Engineer: The target is the SprT-like domain-containing protein from Acholeplasma laidlawii: MNNEKIIDIGTQIVSKILDFPIPELYIIEQSKLPNKEITGIYSFGENEIIFNEEWVNRSQWIEVIITVFHEMRHAYQGYCIRTKNRESAETIKAWESEINCYIMPSGKNNGIDDKSYLTQEIEIDAIAFAHWIVKKEFDLKTVIPDLIKKKVNEKIKTFEIIGITQINL

The starting nanobody, numbered sequentially along its chain, is: QVQLVESGGGLVQSGDSLRLSCTASGRIDLFSLLGWYRQAPGKRRELVADIFGRTSINYADSVKGRFTISRDNTKDTVYLQMNSLKPEDTAVYYCNAFNFETDQDYWGKGTQVTVSS

Computed backbone of the complex, before any changes:
């Protein structure tokens, strides 16, 4: 199975859980990307997700779907900003402020020690969300950098407590 | 090589209920995607319902609210509960399992469901 099916499944899962429309999705050759280390990235300005074709083809399905969950959470953040809905005004303002001053990962050490990138609230939120879904669906854990582990765990607990809409059969 | 065997099909009347079962010769918890498809005479095979992971379920619009898919990993079985059956539900129903790790797709041989007016 090519990992394009995994991308479709992952986007539909998050869109259904969070009840918002799927953005435009593109799979682009690595040579056409501005940074060859990009795996997947949501563009807040364009409301689209771009995936690195070579990375999609070489990666295990679980790594691909974790990235899909992460980028779809960013798409949800963008949706909330554009609609001023679904989240508190304080949360939306904080997310919008960070997006206007967004700090890209440096690319060094695969971003593991990238303090400025990792400590952004929009990234902590997306990391926590992806971990929560992966644990919920597969009983698996994601890798959480030590630098942000406490904040991410606190955010995961909020997802568990307040509940995101369950899909009933 | 995993084999899938469907059972529970038959002839019923409109409005009746029927429960299909699909039992695997191996562990179904190794499959991230399990599902039911159907094919009516002269039509293409279509998705009826699938389960991805533990809780991510998708239904065709034509069966939402009437059909329920579930899995029991302890019995290596996936089920399709079909309520309020209509003549339009008449088809051969196929069980499907997909393993994303090995990129392998498995199909049962199908079970006939016939709904009379």
């Amino acid at each position: 199975m090519n990992n394009e099916k995994i991308i479709d499944i992952g986007t539909q899962i998050v869109s259904k859980i969070l009840d918002f429309p799927i953005p435009e999705l593109y799979i682009i050759e690595q040579s056409k990307l501005p940074n060859k280390e990009i795996t997947g990235i949501y563009s807040f300005g364009e409301n689209e997700i771009i995936f690195n074709e070579e990375w999609v083809n070489r990666s295990q399905w679980i790594e691909v779907i974790i990235t899909v969950f992460h980028e779809m959470r960013h798409a949800y953040q963008g949706y909330c900003i554009r609609t001023k809905n679904r989240e508190s005004a304080e949360t939306i303002k904080a997310w919008e402020s960070e997006i206007n001053c967004y700090i890209m990962p440096s690319g060094k050490n695969n971003g593991i020690d990238d303090k400025s990138y990792l400590t952004q609230e929009i990234e902590i939120d997306a990391i926590a969300f992806a971990h929560w879904i992966v644990k919920k669906e597969f009983d698996l854990k994601t890798v959480i950098p030590d630098l942000i582990k406490k904040k991410v765990n606190e955010k995961i607990k909020t997802f568990e407590i307040i509940g995101i809409t369950q899909i009933n059969l | 090589q995993v084999q899938l065997v469907e059972s529970g099909g038959g002839l019923v009347q409109s409005g009746d209920s029927l429960r299909l079962s699909c039992t695997a010769s191996g562990r179904i918890d190794l499959f991230s995607l399990l599902g039911w498809y159907r094919q009516a005479p002269g039509k293409r095979r279509e998705l009826v319902a699938d389960i991805f992971g533990r809780t991510s379920i998708n239904y065709a619009d034509s069966v939402k609210g009437r059909f329920t898919i579930s899995r029991d990993n302890t019995k290596d079985t996936v089920y399709l509960q079909m309520n309020s059956l209509k003549p339009e539900d008449t088809a051969v129903y196929y069980c499907n399992a997909f393993n994303f790790e090995t990129d392998q797709d498995y199909w049962g041989k199908g079970t006939q469901v016939t709904v009379s007016s």

Analyst: Every structure and every change in binding here is predicted, not measured.

Engineer: Will the target be bound less tightly after the binder's Gly53 to Leu, in CDR2?

Analyst: Yes, far less tightly, by prediction. Gly53 only grazes the target's Glu137 and Phe138, and with leucine no reliable binding pose emerges. The loop may need glycine's small size or backbone flexibility.

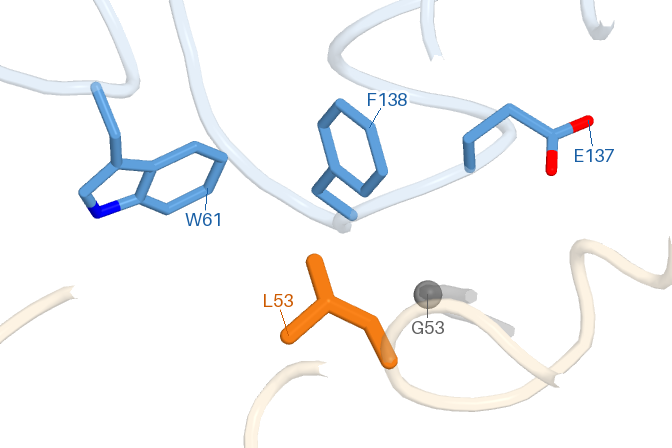
Gly53 to Leu, with the old residue gray, the new one orange, and target Trp61, Glu137 and Phe138 blue. Each close-up shows one of several predicted models, with close polar atoms joined by dashes; the description keeps to bonds found in a majority of the models.

Engineer: Would Thr55 to Asp, also in CDR2, help or hurt?

Analyst: It is predicted to hurt badly. Thr55 hydrogen-bonds to the target's Lys136 and Glu137, while the aspartate variant cannot be placed with confidence. A negative charge beside Glu137 is probably repelled.

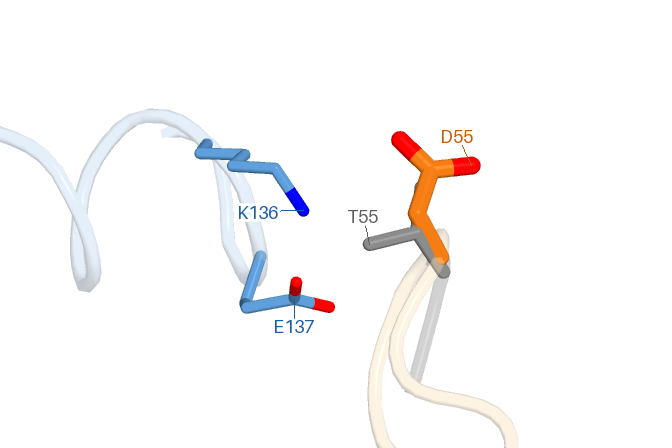
Thr55 to Asp, with target Lys136 and Glu137.

Engineer: True or false: Arg54 to Asn with Ser56 to Ile, both in CDR2, would cost some binding.

Analyst: False; predicted binding improves, making this the current lead. Asn54 trades a salt bridge with target Asp139 for a hydrogen bond, and bonds to the backbone of target Lys136 and Glu137. Ile56 gives up serine's hydrogen bond to Glu137 and rests against the target's Ile13, Glu137, Ile167 and Leu169. This variant alone cannot apportion the credit.

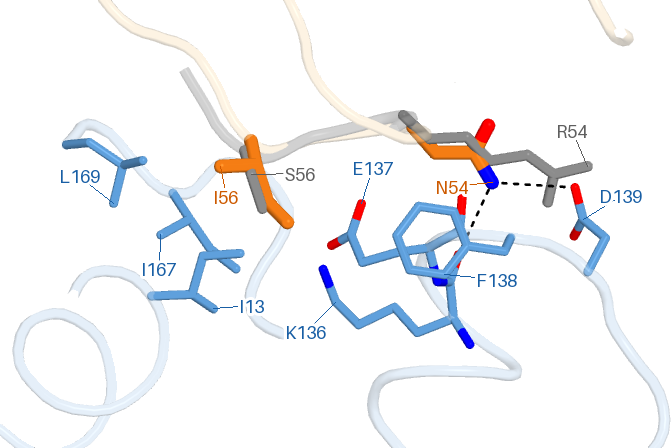
Arg54 to Asn and Ser56 to Ile, with target Ile13, Lys136, Glu137, Asp139, Ile167 and Leu169.

Engineer: Is the Phe100 to Tyr variant, in CDR3, a poorer binder than the current lead?

Analyst: Yes, a far poorer one in the predictions. Phe100 lies against the target's Ile6 and Trp61, and tyrosine leaves no trustworthy pose. Its added hydroxyl may be hard to accommodate on that greasy surface.

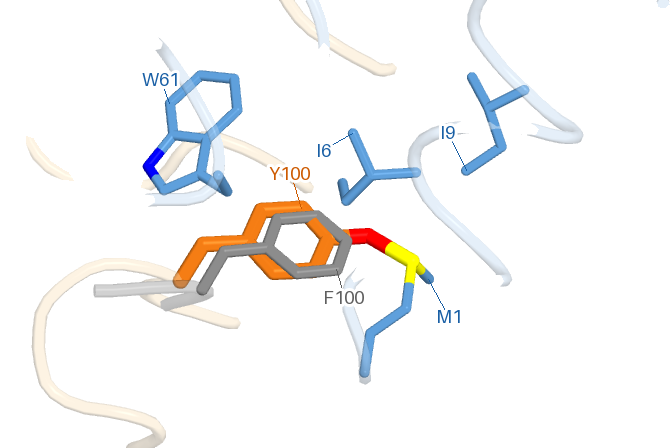
Phe100 to Tyr, with target Met1, Ile6, Ile9 and Trp61.

Engineer: Assuming the CDR1 variant Ser32 to Arg were built, would it beat the current lead?

Analyst: Probably not; it is expected to fall short. Serine touches target Trp61, and arginine reaches target Phe138 as well. Placing a charge among those aromatic rings may cost more than the extra contact returns.

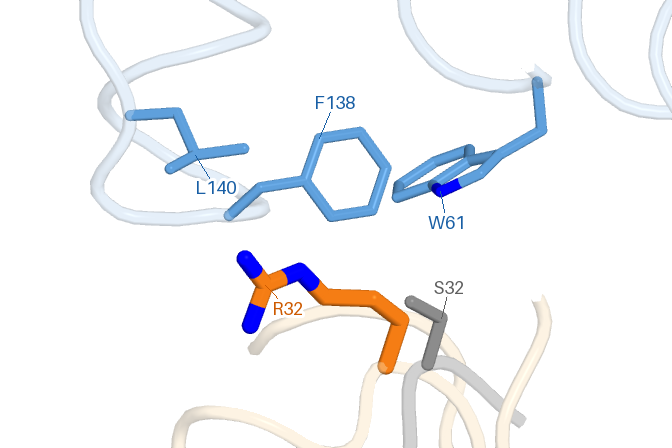
Ser32 to Arg, with target Trp61, Phe138 and Leu140.

Engineer: Will the target be held less tightly after Ile56 to Leu?

Analyst: Yes, the computed binding is weaker. Leucine keeps the target's Ile13 and Glu137 but loses Ile167 and Leu169, and the binder's Thr55 loses its backbone hydrogen bond to Ile167. Both side chains are hydrophobic and equal in size, so the position of the branch seems to matter.

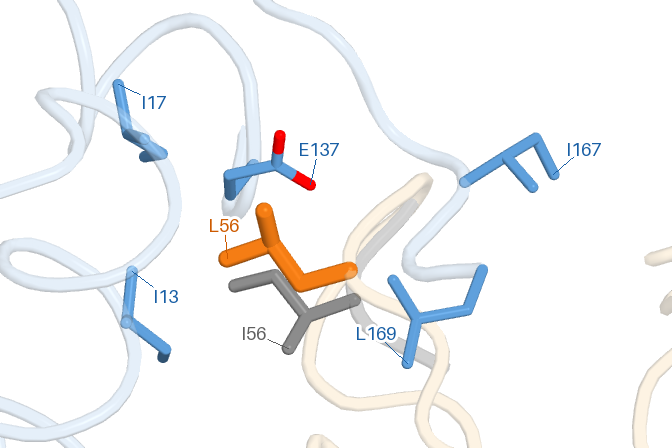
Ile56 to Leu, with target Ile13, Ile17, Glu137, Ile167 and Leu169.

Engineer: Would Ser32 to Phe help or hurt the interaction?

Analyst: It helps, by prediction, and joins the current lead. Unlike serine, which touches target Trp61, Phe32 makes no consistent target contact. Instead, the binder's Leu30 settles onto target Phe138 and Asp139, and its Phe31 meets Trp61 as its Phe52 leaves that residue. The gain may come from a rearranged CDR1.

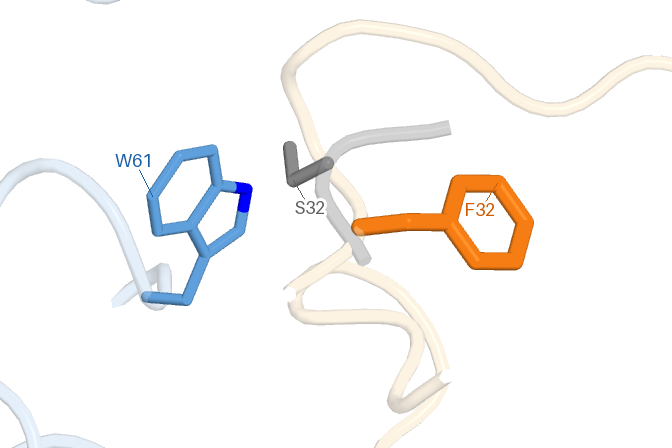
Ser32 to Phe, with target Trp61.

Engineer: Is the Asn54 to Arg variant a poorer binder than the current lead?

Analyst: No, it is modelled as about equivalent, and Asn54 stays. Arginine restores the salt bridge to target Asp139 but lacks asparagine's side-chain bonds to the target's backbone. Both keep the backbone-to-backbone hydrogen bond with target Glu137, which may matter more than either side chain.

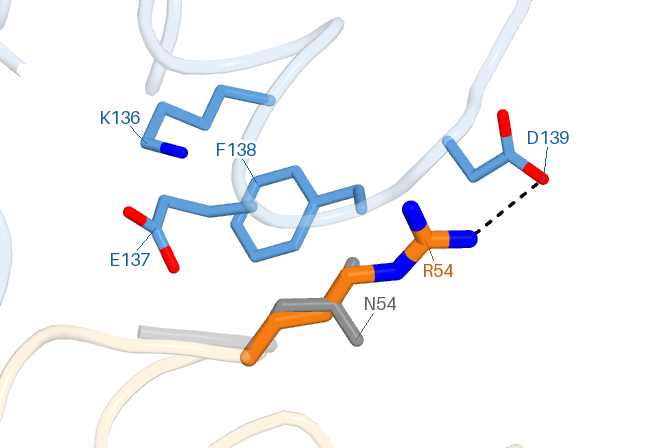
Asn54 to Arg, with target Lys136, Glu137, Phe138 and Asp139.

Engineer: True or false: Ile56 to Ser would cost the binder some binding.

Analyst: True, predicted binding is lost. Serine still touches target Ile13, but the packing and backbone hydrogen bond with target Glu137 disappear. Since reverting position 54 changes little, Ile56 probably supplies the benefit of the earlier double mutation.

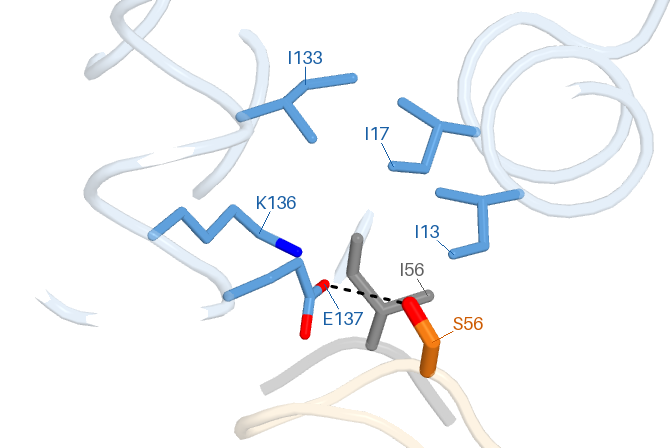
Ile56 to Ser, with target Ile13, Ile17, Ile133, Lys136 and Glu137.

Engineer: If Leu33 to Tyr, in CDR1, were built, would it outdo the current lead?

Analyst: Probably not; it is predicted to bind more weakly. Leu33 sits against target Ile9, whereas tyrosine finds no lasting contact, and neighboring CDR1 contacts shift. The larger, more polar ring may not fit there.

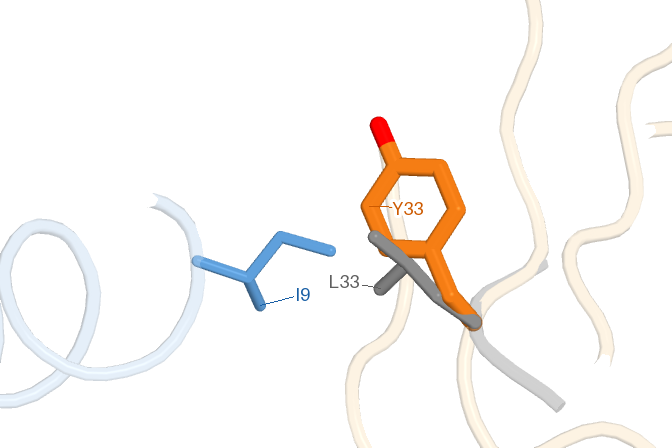
Leu33 to Tyr, with target Ile9.

Engineer: Will the target be bound less tightly after Ile56 to Glu?

Analyst: Yes, much less tightly, as modelled. Glutamate keeps target Ile13 and gains a salt bridge with target Lys16, but loses its contacts with Glu137, while the binder's Asn54 loses its bond to target Asp139. The salt bridge apparently cannot repay putting a negative charge near hydrophobic Ile13 and acidic Glu137.

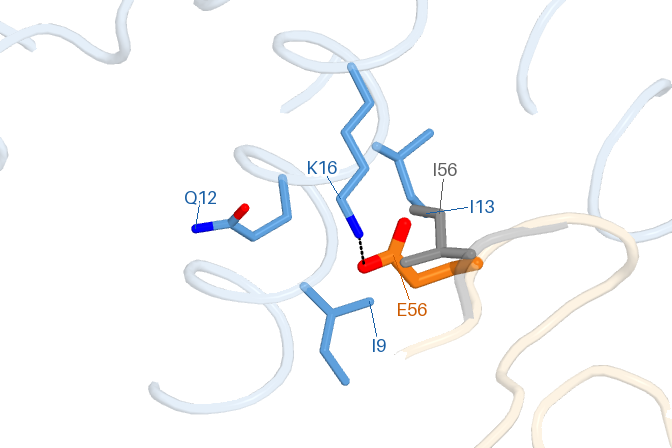
Ile56 to Glu, with the old binder laid onto the new pose, and target Ile9, Gln12, Ile13 and Lys16.

Engineer: Would Leu30 to Ile in CDR1, together with Phe98 to Ile in CDR3, help or hurt?

Analyst: The pair hurts predicted binding greatly. Position 30 keeps target Phe138 but loses Asp139. Phe98 lies against the target's Lys5 and Ile9, whereas Ile98 only brushes Asn2 and Lys5. Packing thins at both sites, so neither mutation can take the blame alone.

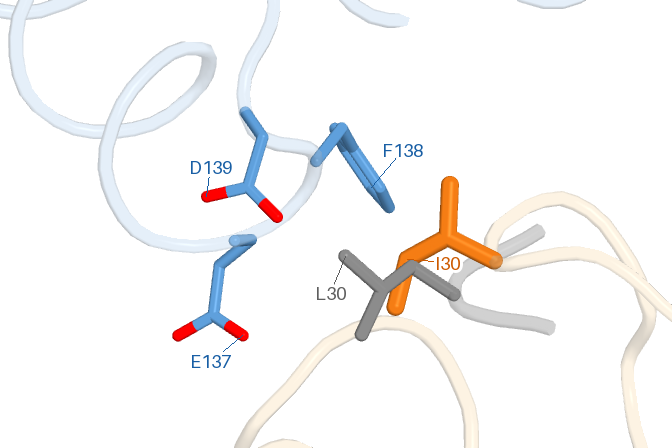
Leu30 to Ile, with target Glu137, Phe138 and Asp139.

Engineer: True or false: Leu30 to Met would give up some binding.

Analyst: True, according to the prediction. Methionine, like isoleucine, touches target Phe138 without leucine's contact with target Asp139. Leucine's shape appears to suit this spot in a way that hydrophobicity alone does not.

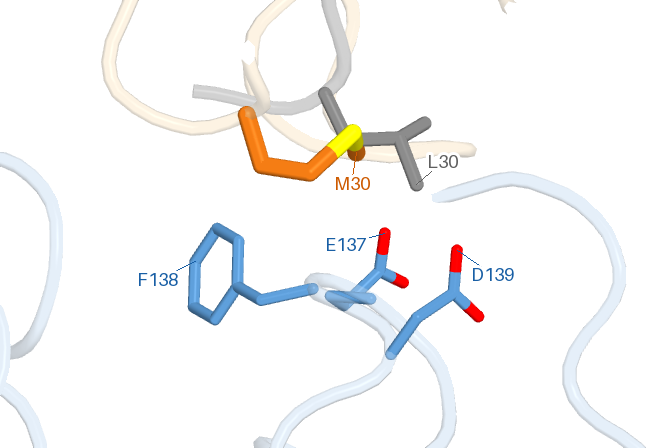
Leu30 to Met, with target Glu137, Phe138 and Asp139.

Engineer: Does Phe31 to Leu, next door, make a poorer binder than the current lead?

Analyst: Yes, it is expected to be far poorer. Phe31 spans the target's Trp61, Phe138 and Leu140, while leucine reaches only Trp61. The binder's Asn54 also loses a hydrogen bond to the backbone of target Glu137. Covering this patch seems to take a broad ring.

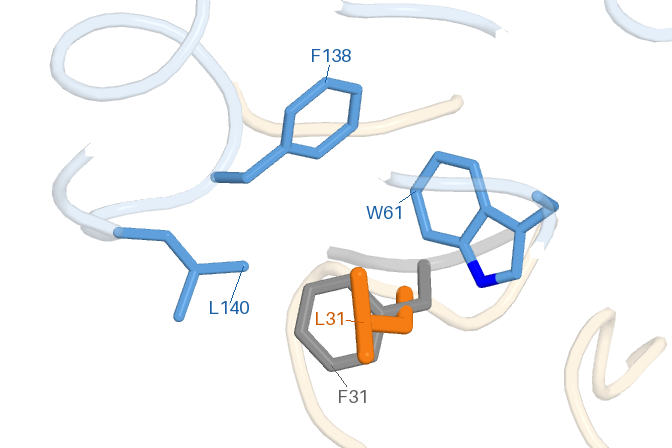
Phe31 to Leu, with target Trp61, Phe138 and Leu140.

Engineer: Assuming Ile56 to Gln were built, would it beat the current lead?

Analyst: Probably not; its computed binding falls short. Glutamine still touches the target's Ile13 and Glu137, bonding to the latter through its side chain instead of its backbone. The contacts barely explain the loss, though a polar amide may be a worse partner for Ile13.

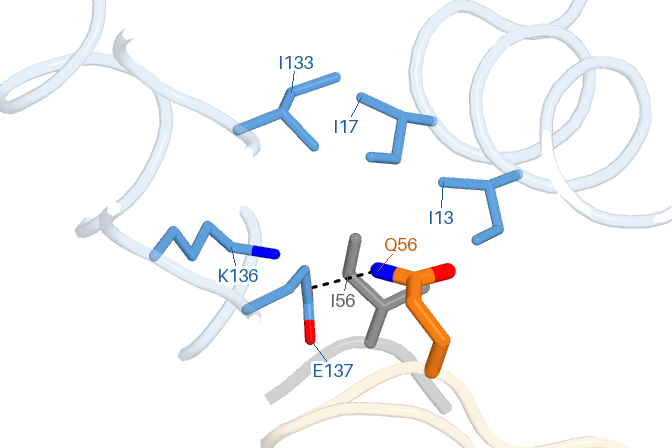
Ile56 to Gln, with target Ile13, Ile17, Ile133, Lys136 and Glu137.

Engineer: Will the target be bound less tightly after Ile57 to Thr, in CDR2?

Analyst: No, more tightly by prediction, so the mutation is kept. Ile57 merely skims the target's Ile167 and Asn168, and Thr57 hardly reaches its Lys16, so direct contacts do not explain the gain. Elsewhere, the binder's Ile56 gains target Ile17, and its Phe32 takes over target Trp61 and Phe138 from its Phe31 and Leu30. The effect may be indirect.

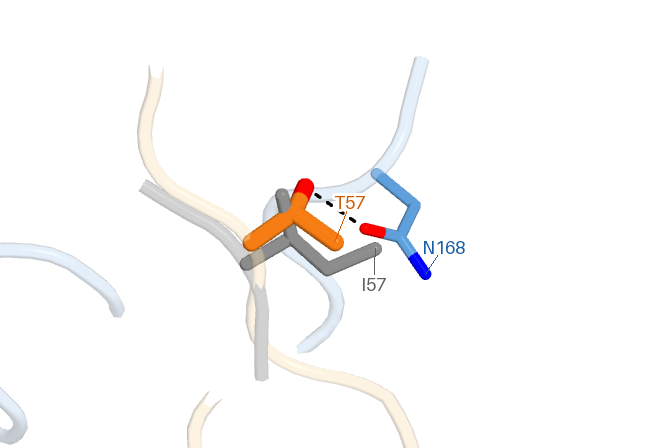
Ile57 to Thr, with target Asn168.

Engineer: Which design comes out best overall?

Analyst: The one carrying Ser32 to Phe, Arg54 to Asn, Ser56 to Ile and Ile57 to Thr. It has a confidently modelled interface and is predicted to bind far better than the start: QVQLVESGGGLVQSGDSLRLSCTASGRIDLFFLLGWYRQAPGKRRELVADIFGNTITNYADSVKGRFTISRDNTKDTVYLQMNSLKPEDTAVYYCNAFNFETDQDYWGKGTQVTVSS

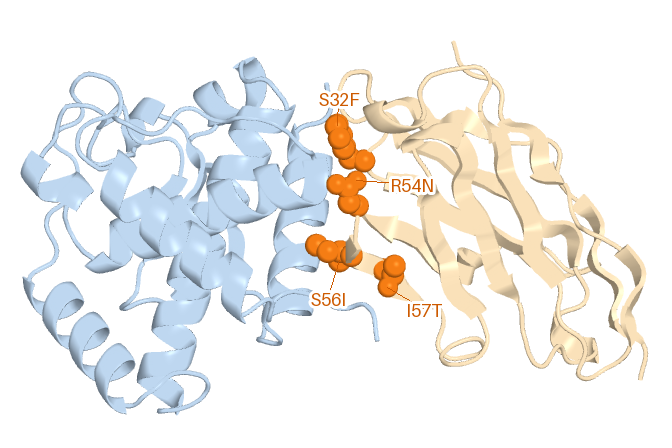
The whole final complex, with the target pale blue, the binder pale orange and the side chains that differ from the start as orange spheres.

Engineer: What does this target want from a binder?

Analyst: The predictions favor phenylalanines against its hydrophobic helical surface. In the final design, the binder's Phe32 covers target Trp61 and Phe138, Phe52 meets target Ile9, Ile13, Ile65, Phe69 and Phe138, and Phe100 lies on target Ile6, Ile9 and Trp61. In CDR2, they favor Gly53, then Asn or Arg at 54 and Thr55 for hydrogen bonds around target Glu137, followed by Ile56 against target Ile13 and Ile17, and the smaller, polar Thr57.

They also favor keeping the binder's Leu30, Phe31 and Leu33, although CDR1 contacts shift between variants, and tentatively Phe98, which changes only in a pair. They disfavor leucine's bulk at 53, negative charge at 55 or 56, arginine at 32 and a hydroxyl at 100. At 56, polar side chains and even leucine fall short of isoleucine.